The target is the bacterial small ribosomal subunit protein uS5.

Target sequence: MVNQEYQQKLIDLRRTARVVAGGKRFTFRASLVVGNGRGEVGLGVGKGRDTALATEKALRQAKKNIITIPVTEQGSIPHQTEAKFRSARVIIKPAVAGHGLKVGGAARVILNLAGIKNASAKFLSRTKNKINTAKAVLTALGKFRQNK

Starting minibinder: EDDIERIFKEAAAEVGKEFPRAFDRAEEENPGPDDDDDDDGEDETVVPDDDLDEINDALNLAMAEAKARS

A model of the two together, with the target as the first chain:
Amino acid sequence: MVNQEYQQKLIDLRRTARVVAGGKRFTFRASLVVGNGRGEVGLGVGKGRDTALATEKALRQAKKNIITIPVTEQGSIPHQTEAKFRSARVIIKPAVAGHGLKVGGAARVILNLAGIKNASAKFLSRTKNKINTAKAVLTALGKFRQNK
Amino acid sequence: EDDIERIFKEAAAEVGKEFPRAFDRAEEENPGPDDDDDDDGEDETVVPDDDLDEINDALNLAMAEAKARS
């Protein structure tokens, strides 16, 4: 379809404080997912001295990392995939229409923005790192295109 | 799509006051995570999901208003 609006959603926003001579310094980190609801989705992480800058950088990175997923007519993925990123491991499974997304956290945001309406995910690791989990999800979703 | 980046930058600047407020609430209720980011530093404040949802709603609204003007 023609260039449609990309939607964006922050999945993580944090502030790191460091004590240096003369006071505290803050670094902000924003993680953002972009997608068009038609099979395109990307994740970006940005750091900056304020939240607006970090968020802007995250958007720019996410647009560079957009992948295309062949979403099925049922609003799902063609087949099961799995991936890991650092300690985060995920399996994403297709589902029939009406099943919905049985996925939580950052993975749910990614699948929603990609336009996947019916899928489930299992997280095979106990990490609570949202960003590594999101990257694992994107790696798994990229496997549909890697044979091109 | 350069316009979408500019619109997003403007919306983020307008909502920017909510970002500092969300960190203040997080420090009062949830003083920092302790196990997810090995490479960040000593002190970290993470915005809880509920506050993040409010920020995302405000961003979406600001972007929609900016698009309507352009």
């Amino acid at each position: 379809m023609v260039n449609q609006e990309y939607q964006q959603k922050l999945i993580d926003l944090r502030r790191t404080a460091r004590v240096v001579a003369g006071g505290k310094r803050f670094t902000f980190r924003a993680s953002l997912v972009v997608g068009n609801g038609r099979g395109e989705v990307g994740l970006g992480v940005g750091k900056g001295r304020d939240t607006a800058l970090a968020t802007e950088k995250a958007l720019r990175q996410a647009k560079k990392n957009i992948i295309t997923i062949p979403v099925t007519e049922q609003g799902s993925i063609p087949h099961q995939t799995e991936a890991k990123f650092r300690s985060a491991r995920v399996i994403i499974k297709p589902a029939v229409a009406g099943h919905g997304l049985k996925v939580g956290g950052a993975a749910r945001v990614i699948l929603n923005l990609a336009g996947i309406k019916n899928a489930s995910a299992k997280f095979l690791s106990r990490t609570k790192n949202k960003i590594n989990t999101a990257k694992a999800v994107l790696t798994a979703l990229g496997k549909f295109r890697q044979n091109k | 799509e350069d316009d979408i980046e500019r619109i997003f930058k403007e919306a983020a600047a307008e909502v920017g006051k909510e970002f500092p407020r969300a960190f203040d609430r997080a420090e009062e209720e949830n003083p920092g995570p302790d196990d997810d980011d090995d490479d960040d530093g000593e002190d970290e404040t993470v915005v809880p999901d509920d506050d993040l949802d409010e920020i995302n709603d405000a961003l979406n609204l600001a972007m929609a208003e900016a698009k309507a003007r352009s």

All structures and binding effects here are computed rather than measured, so they may be mistaken.

Q: The starting design is the first template, the running best on which substitutions are made. What does E5R/K9G/M63E do to it? Binder E5 forms a salt bridge with target K63, while binder K9 and M63 touch target E56 and Q8, respectively.

A: The variant ranks lower, with no reliable bound structure. Arginine may repel K63 and glycine may loosen the first helix, but their effects can't be separated.

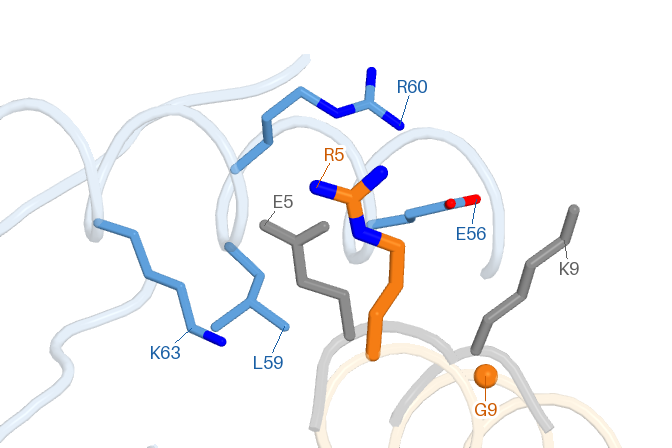
E5R and K9G near target E56 and K63, with old side chains gray, new ones orange and target residues blue. Only one of the repeated predictions is pictured each time, with dashes for its possible hydrogen bonds; the text counts only contacts that most of the models share.

Q: What about D36E/D43L, in the binder's long loop? D36 rests against target K128, and D43 touches target A17 and shares a backbone hydrogen bond with it.

A: This step is predicted to be harmless but no gain, so the template stays. E36 touches target N129 instead, L43 keeps the backbone bond, and binder E42 picks up target R18. A bond between backbones probably depends little on this side chain.

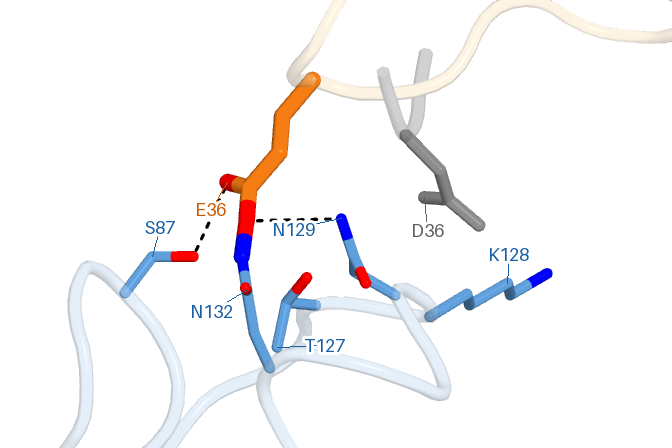
D36E beside target S87, K128 and N129.

Q: How does D35Y/V47F fare? Binder D35 has no lasting target contact, while V47 lies against target L13 and hydrogen-bonds to its backbone.

A: It ranks lower than the template, and its placement is uncertain. Phenylalanine may be too bulky where the backbones meet, though Y35 could contribute.

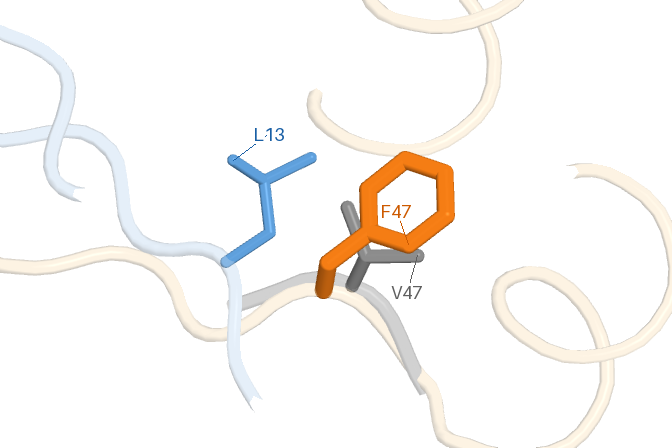
V47F next to target L13.

Q: And D36E/V47I/K67Y? Binder D36 and V47 touch target K128 and L13, and K67, in the third helix, forms a salt bridge with target E5.

A: The ranking hardly moves, and the template is kept. I47 preserves valine's contacts, as suits a similar branched side chain. Neither E36 nor Y67 holds a steady contact, suggesting that the K67 salt bridge is dispensable.

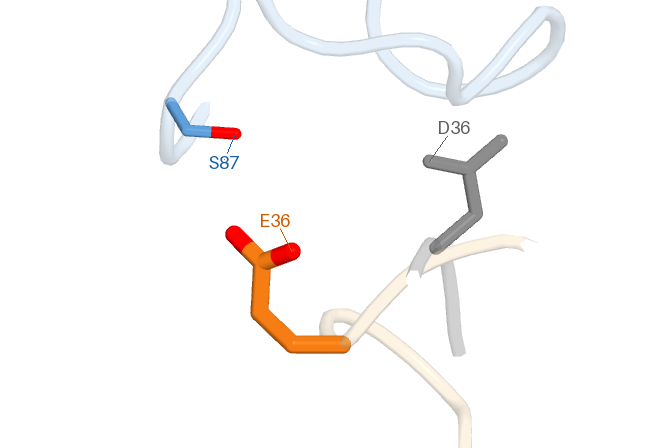
D36E near target S87, with the old binder overlaid on the new pose.

Q: What happens with F8Y/D36W/G41Y? F8, in the binder's first helix, sits among target Q8, L32, T55 and L59. D36 touches target K128, and G41 has no regular partner.

A: Together they are predicted to be harmful, and no clear binding arrangement emerges. Tyrosine's hydroxyl may fit poorly between the leucines, or the new aromatic residues may disturb the loop.

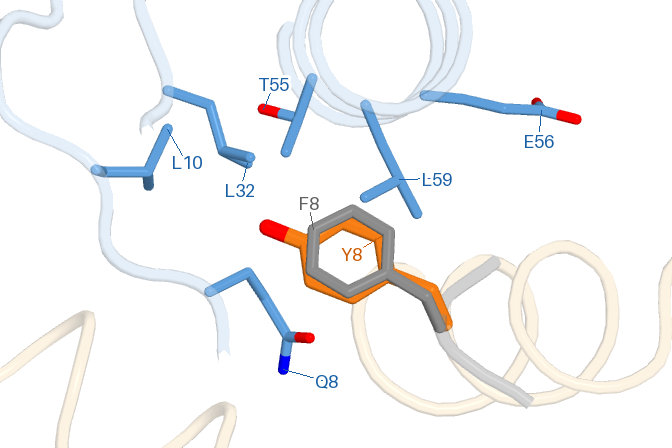
F8Y among target Q8, L32, T55 and L59.

Q: Where does F23E/D35H/K67E land? F23, in the binder's second helix, contacts target L13, R14, R15, F28 and T51. D35 has no steady contact, and K67 pairs with target E5.

A: It ranks far lower, without a dependable pose. Burying a charge against L13 and F28 is probably costly, and E67 may repel target E5.

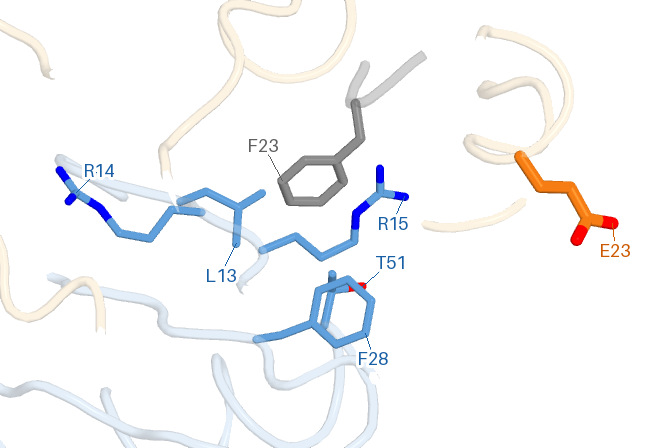
F23E overlaid on the template's pose, near target L13, R15 and F28.

Q: What does F23G/D37L/V47M do? Binder F23 covers the patch around target L13 and F28, D37 grazes target N129, and V47 lies along L13.

A: This step is predicted to be very harmful, leaving the complex poorly defined. Glycine offers the patch no side chain and tends to destabilize helices, though the loop substitutions may share the blame.

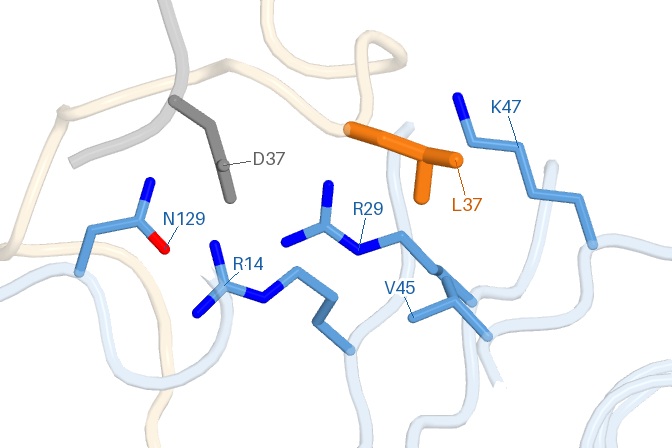
D37L overlaid on the template's pose, near target R14, R29 and N129.

Q: How about F23L/D36E/T45P? Binder F23 meets that same patch, D36 touches target K128, and T45 shares a backbone hydrogen bond with target R15.

A: The variant ranks far lower and can't be placed reliably. Proline lacks a backbone NH and restricts the chain's shape, so it could break the pairing with R15. D36E has appeared in harmless steps, but this step can't separate T45P from F23L.

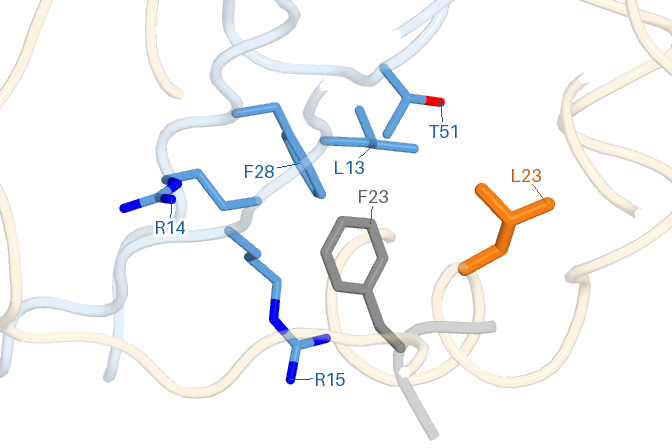
F23L overlaid on the template's pose, beside target L13, F28 and T51.

Q: What comes of E1D/L52Y? Binder E1 has no stable contact, while L52, in the third helix, nestles against target L10, I11 and D12.

A: The pair is predicted to be harmful, with no trustworthy pose. Since E1D is a mild change at the chain's tip, crowding by the larger tyrosine seems the likelier cause.

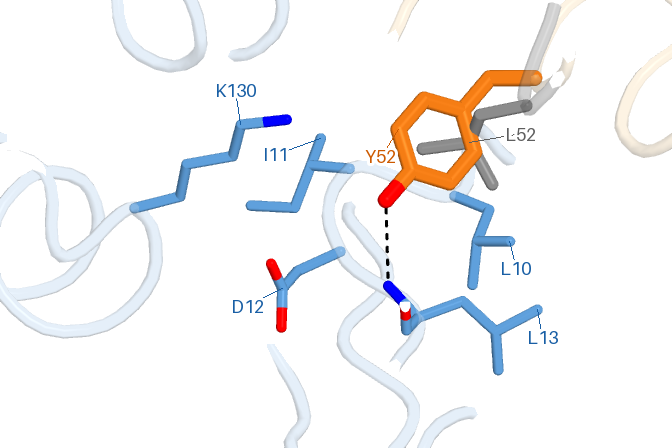
L52Y against target L10, I11 and D12.

Q: How does D43V/N56W compare? Binder D43 bonds to the backbone of target A17. N56 touches target K9 and L10 and hydrogen-bonds to the L10 backbone.

A: It ranks lower, and the binding geometry is unresolved. Asparagine's small amide suits an exposed strand edge, and tryptophan probably can't reproduce that fit, although D43V may matter too.

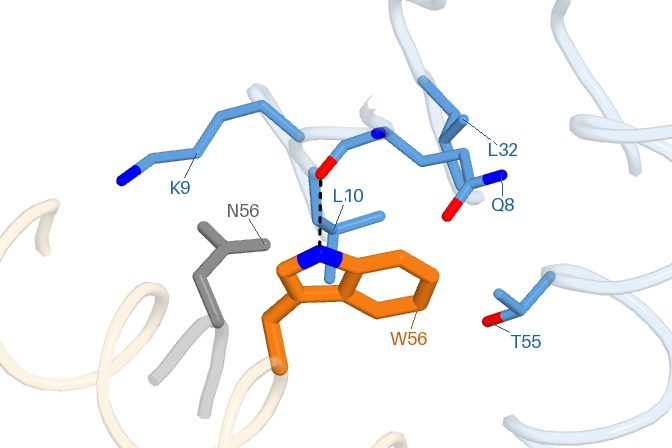
N56W near target Q8, K9 and L10.

Q: What about E27L/D36Y/L52N? Binder E27 forms a salt bridge with target R15, D36 touches target K128, and L52 rests on target L10 through D12.

A: The combination is predicted to be very harmful and yields no settled complex. It removes both a charge partner for R15 and a hydrophobic side chain from the strand, and either loss could be responsible.

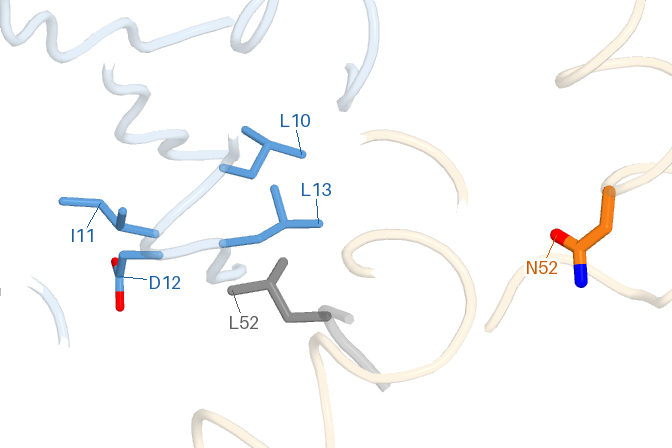
L52N overlaid on the template's pose, by target L10, I11 and D12.

Q: And F23S/T45E? Binder F23 leans on the patch around target F28, and T45 pairs with the backbone of target R15.

A: This variant ranks far lower, with its position on the target in doubt. Small, polar serine likely leaves the patch uncovered, and glutamate may support an extended backbone less well than threonine.

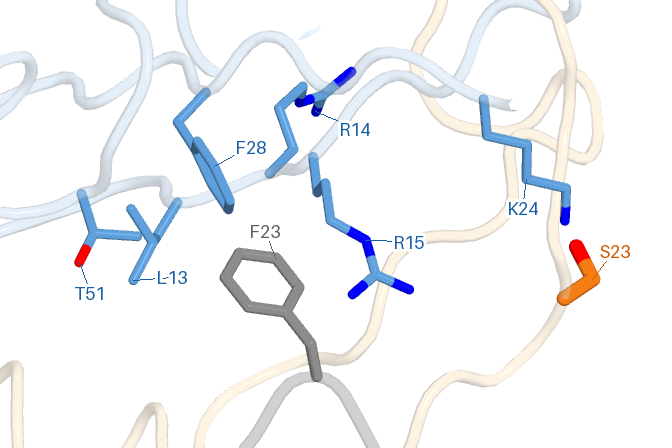
F23S overlaid on the template's pose, near target L13, R15 and F28.

Q: What is the effect of E5D/D40L/L59T? Binder E5 pairs with target K63, while binder D40 and L59 only brush target T16 and L10, respectively.

A: It is predicted to be harmful. There is no reliable pose, and the old contacts offer no clear explanation. Aspartate and threonine both favor helices less than the residues they replace, which may play a part.

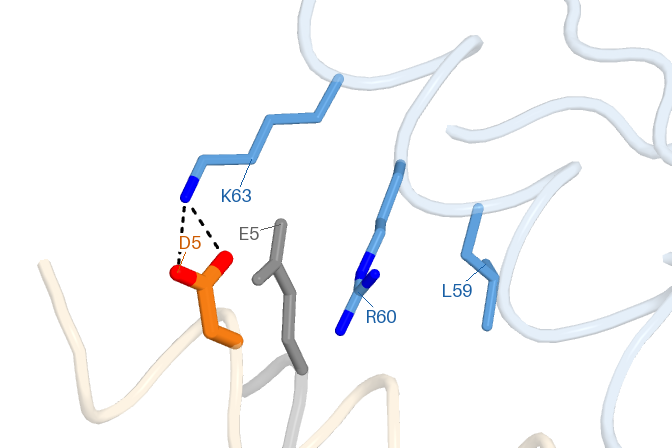
E5D near target L59, R60 and K63.

Q: How does E1L/F23N/D40L turn out? Binder E1 lacks a steady partner, F23 sits against target L13 and F28, and D40 skims target T16.

A: It ranks far lower, again without a convincing bound structure. Asparagine joins glutamate, glycine and serine in suggesting that position 23 needs a hydrophobic side chain, though none was tried alone.

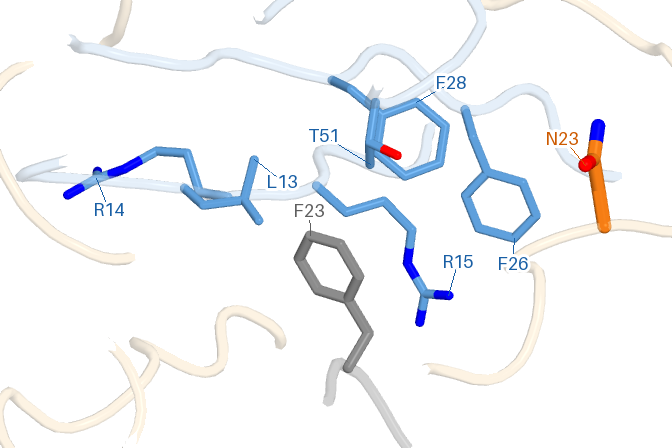
F23N overlaid on the template's pose, beside target L13, F28 and T51.

Q: What does I4K/L52A bring? I4, in the binder's first helix, lightly touches target Y6, Q8 and K63, and L52 lies against target L10 through D12.

A: The pair is predicted to be very harmful, and the binder finds no definite placement. Alanine may be too small to fill leucine's space, while lysine puts a positive charge near target K63.

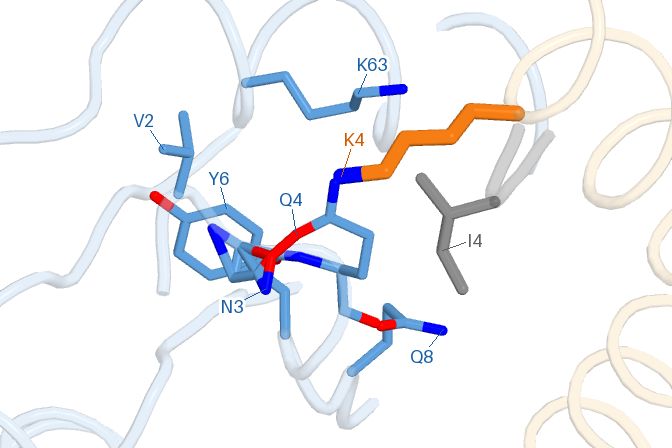
I4K near target Y6, Q8 and K63.

Q: What about I4Y/E44W? Binder I4 makes only glancing contact with target Y6, Q8 and K63. In the loop, E44 lies against target R14 and forms a salt bridge with it.

A: This variant ranks far higher and becomes the template. Y4 fits against target Y6, V34, L59 and K63 and hydrogen-bonds to Q8. W44 gives up the salt bridge but spreads over target R14, R15, T16, R29 and K47. Nearby, binder E42 and D43 gain hydrogen bonds to target T16, while D43 lets go of A17.

Both rings probably bury more surface, and tryptophan is well suited to lying against arginine and lysine side chains. Since they arrive together, neither can claim the gain alone.

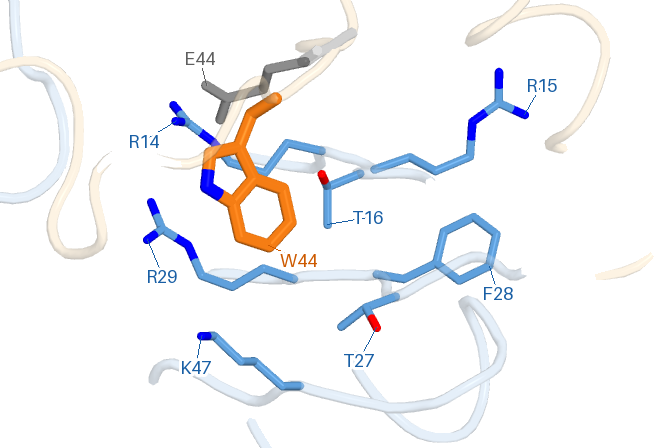
E44W among target R14, R15, T16, R29 and K47.

Q: How does Y4T/E42H/V46Y fare on this template? Binder Y4 occupies the site between target Y6 and L59, E42 hydrogen-bonds to target T16, and V46 touches target R14.

A: It ranks far lower and is set aside. T4 only grazes target K63, and binder E5 loses its contact and salt bridge there. H42 touches T16 without the hydrogen bond, and Y46 still meets R14. Losing the ring at position 4 is the likeliest cause, though it isn't isolated.

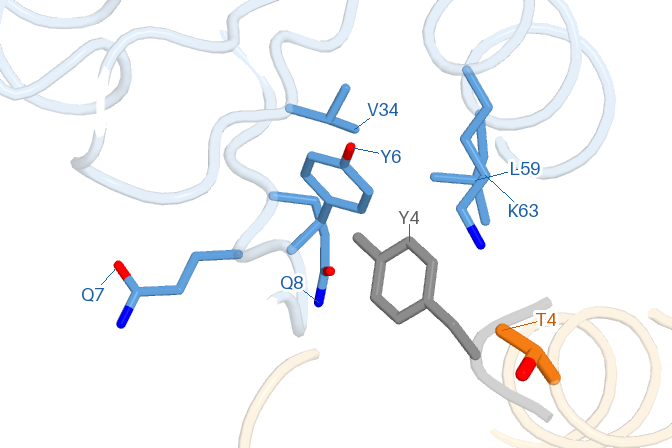
Y4T near target Y6, Q8, V34, L59 and K63.

Q: What happens with E5T/D36E? Binder E5 rests on target K63 in a salt bridge, and D36 now just brushes target N129.

A: The step is predicted to be harmless, ranking about level, so the template stands. T5 hydrogen-bonds to K63, and E36 has no lasting contact. Binder Y4 loses touch with K63, while binder K9 gains a salt bridge to target E56. These small exchanges may cancel out.

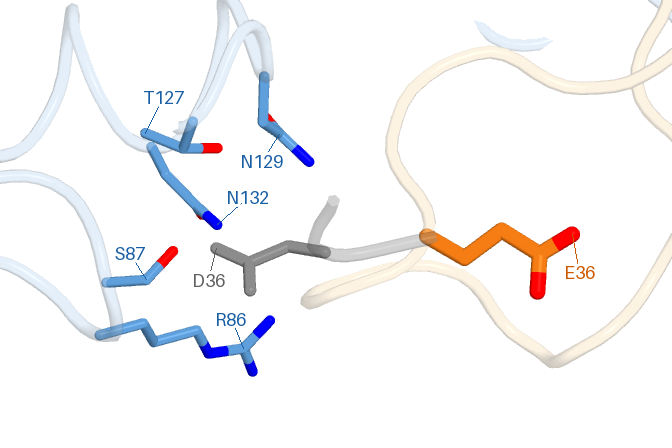
D36E near target R86, S87 and N129.

Q: And A12L/F19M/F23L? Binder A12 touches target A52, F19 lies on target L13 and T51, and F23 contacts target L13, R14, R15, F28 and T51.

A: The trio is predicted to be helpful and becomes the template. L12 reaches target T55, M19 keeps the partners of F19, and L23 keeps those of F23 except T51, which binder P20 now touches. The hydrophobic side chains may fit better as a group. Position 23 apparently needs no ring in this setting, which makes T45P the stronger suspect in the earlier F23L step.

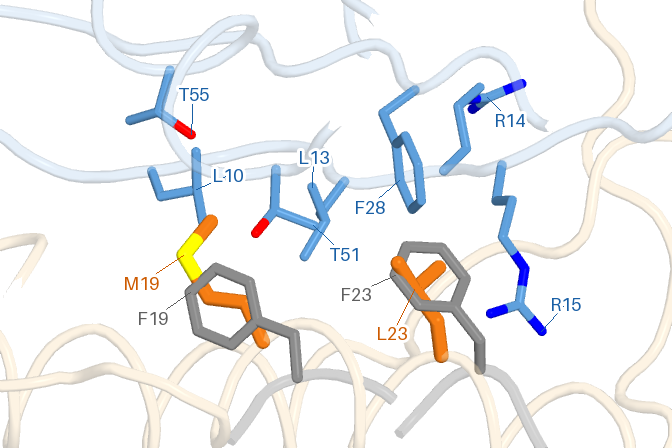
F23L and F19M beside target L13, R15, F28 and T51.

The best design overall carries I4Y/A12L/F19M/F23L/E44W. It ranks far higher than the start, and its interface is predicted with confidence.

Final sequence: EDDYERIFKEALAEVGKEMPRALDRAEEENPGPDDDDDDDGEDWTVVPDDDLDEINDALNLAMAEAKARS

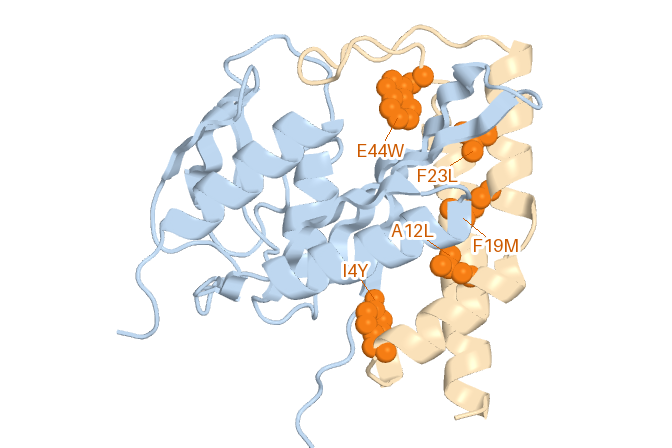
The whole final complex, with the target pale blue, the binder pale orange and side chains that differ from the start as orange spheres.

The predictions favor a binder that follows the target's strand from Q8 to T16 and covers the hydrophobic patches beside it. Binder T45 and V47 pair with the backbones of target R15 and L13, the amide of N56 bonds to target L10, and L52 supplies a medium-sized hydrophobic side chain. Around this core, the favored binder has tyrosine at 4 and phenylalanine at 8 near target L59, hydrophobic residues at 12, 19 and 23, and tryptophan at 44 against target R14 and R29. Acidic binder residues at 24 and 27 complement target R15.

Because every substitution was tried in company, the cautions are inferences. The predictions tolerate some change at binder positions 5, 36, 43 and 67, and isoleucine at 47. They argue against glycine or polar residues at 23, lysine or threonine at 4, proline at 45, bulky rings at 47, 52 or 56, and small or polar replacements for L52.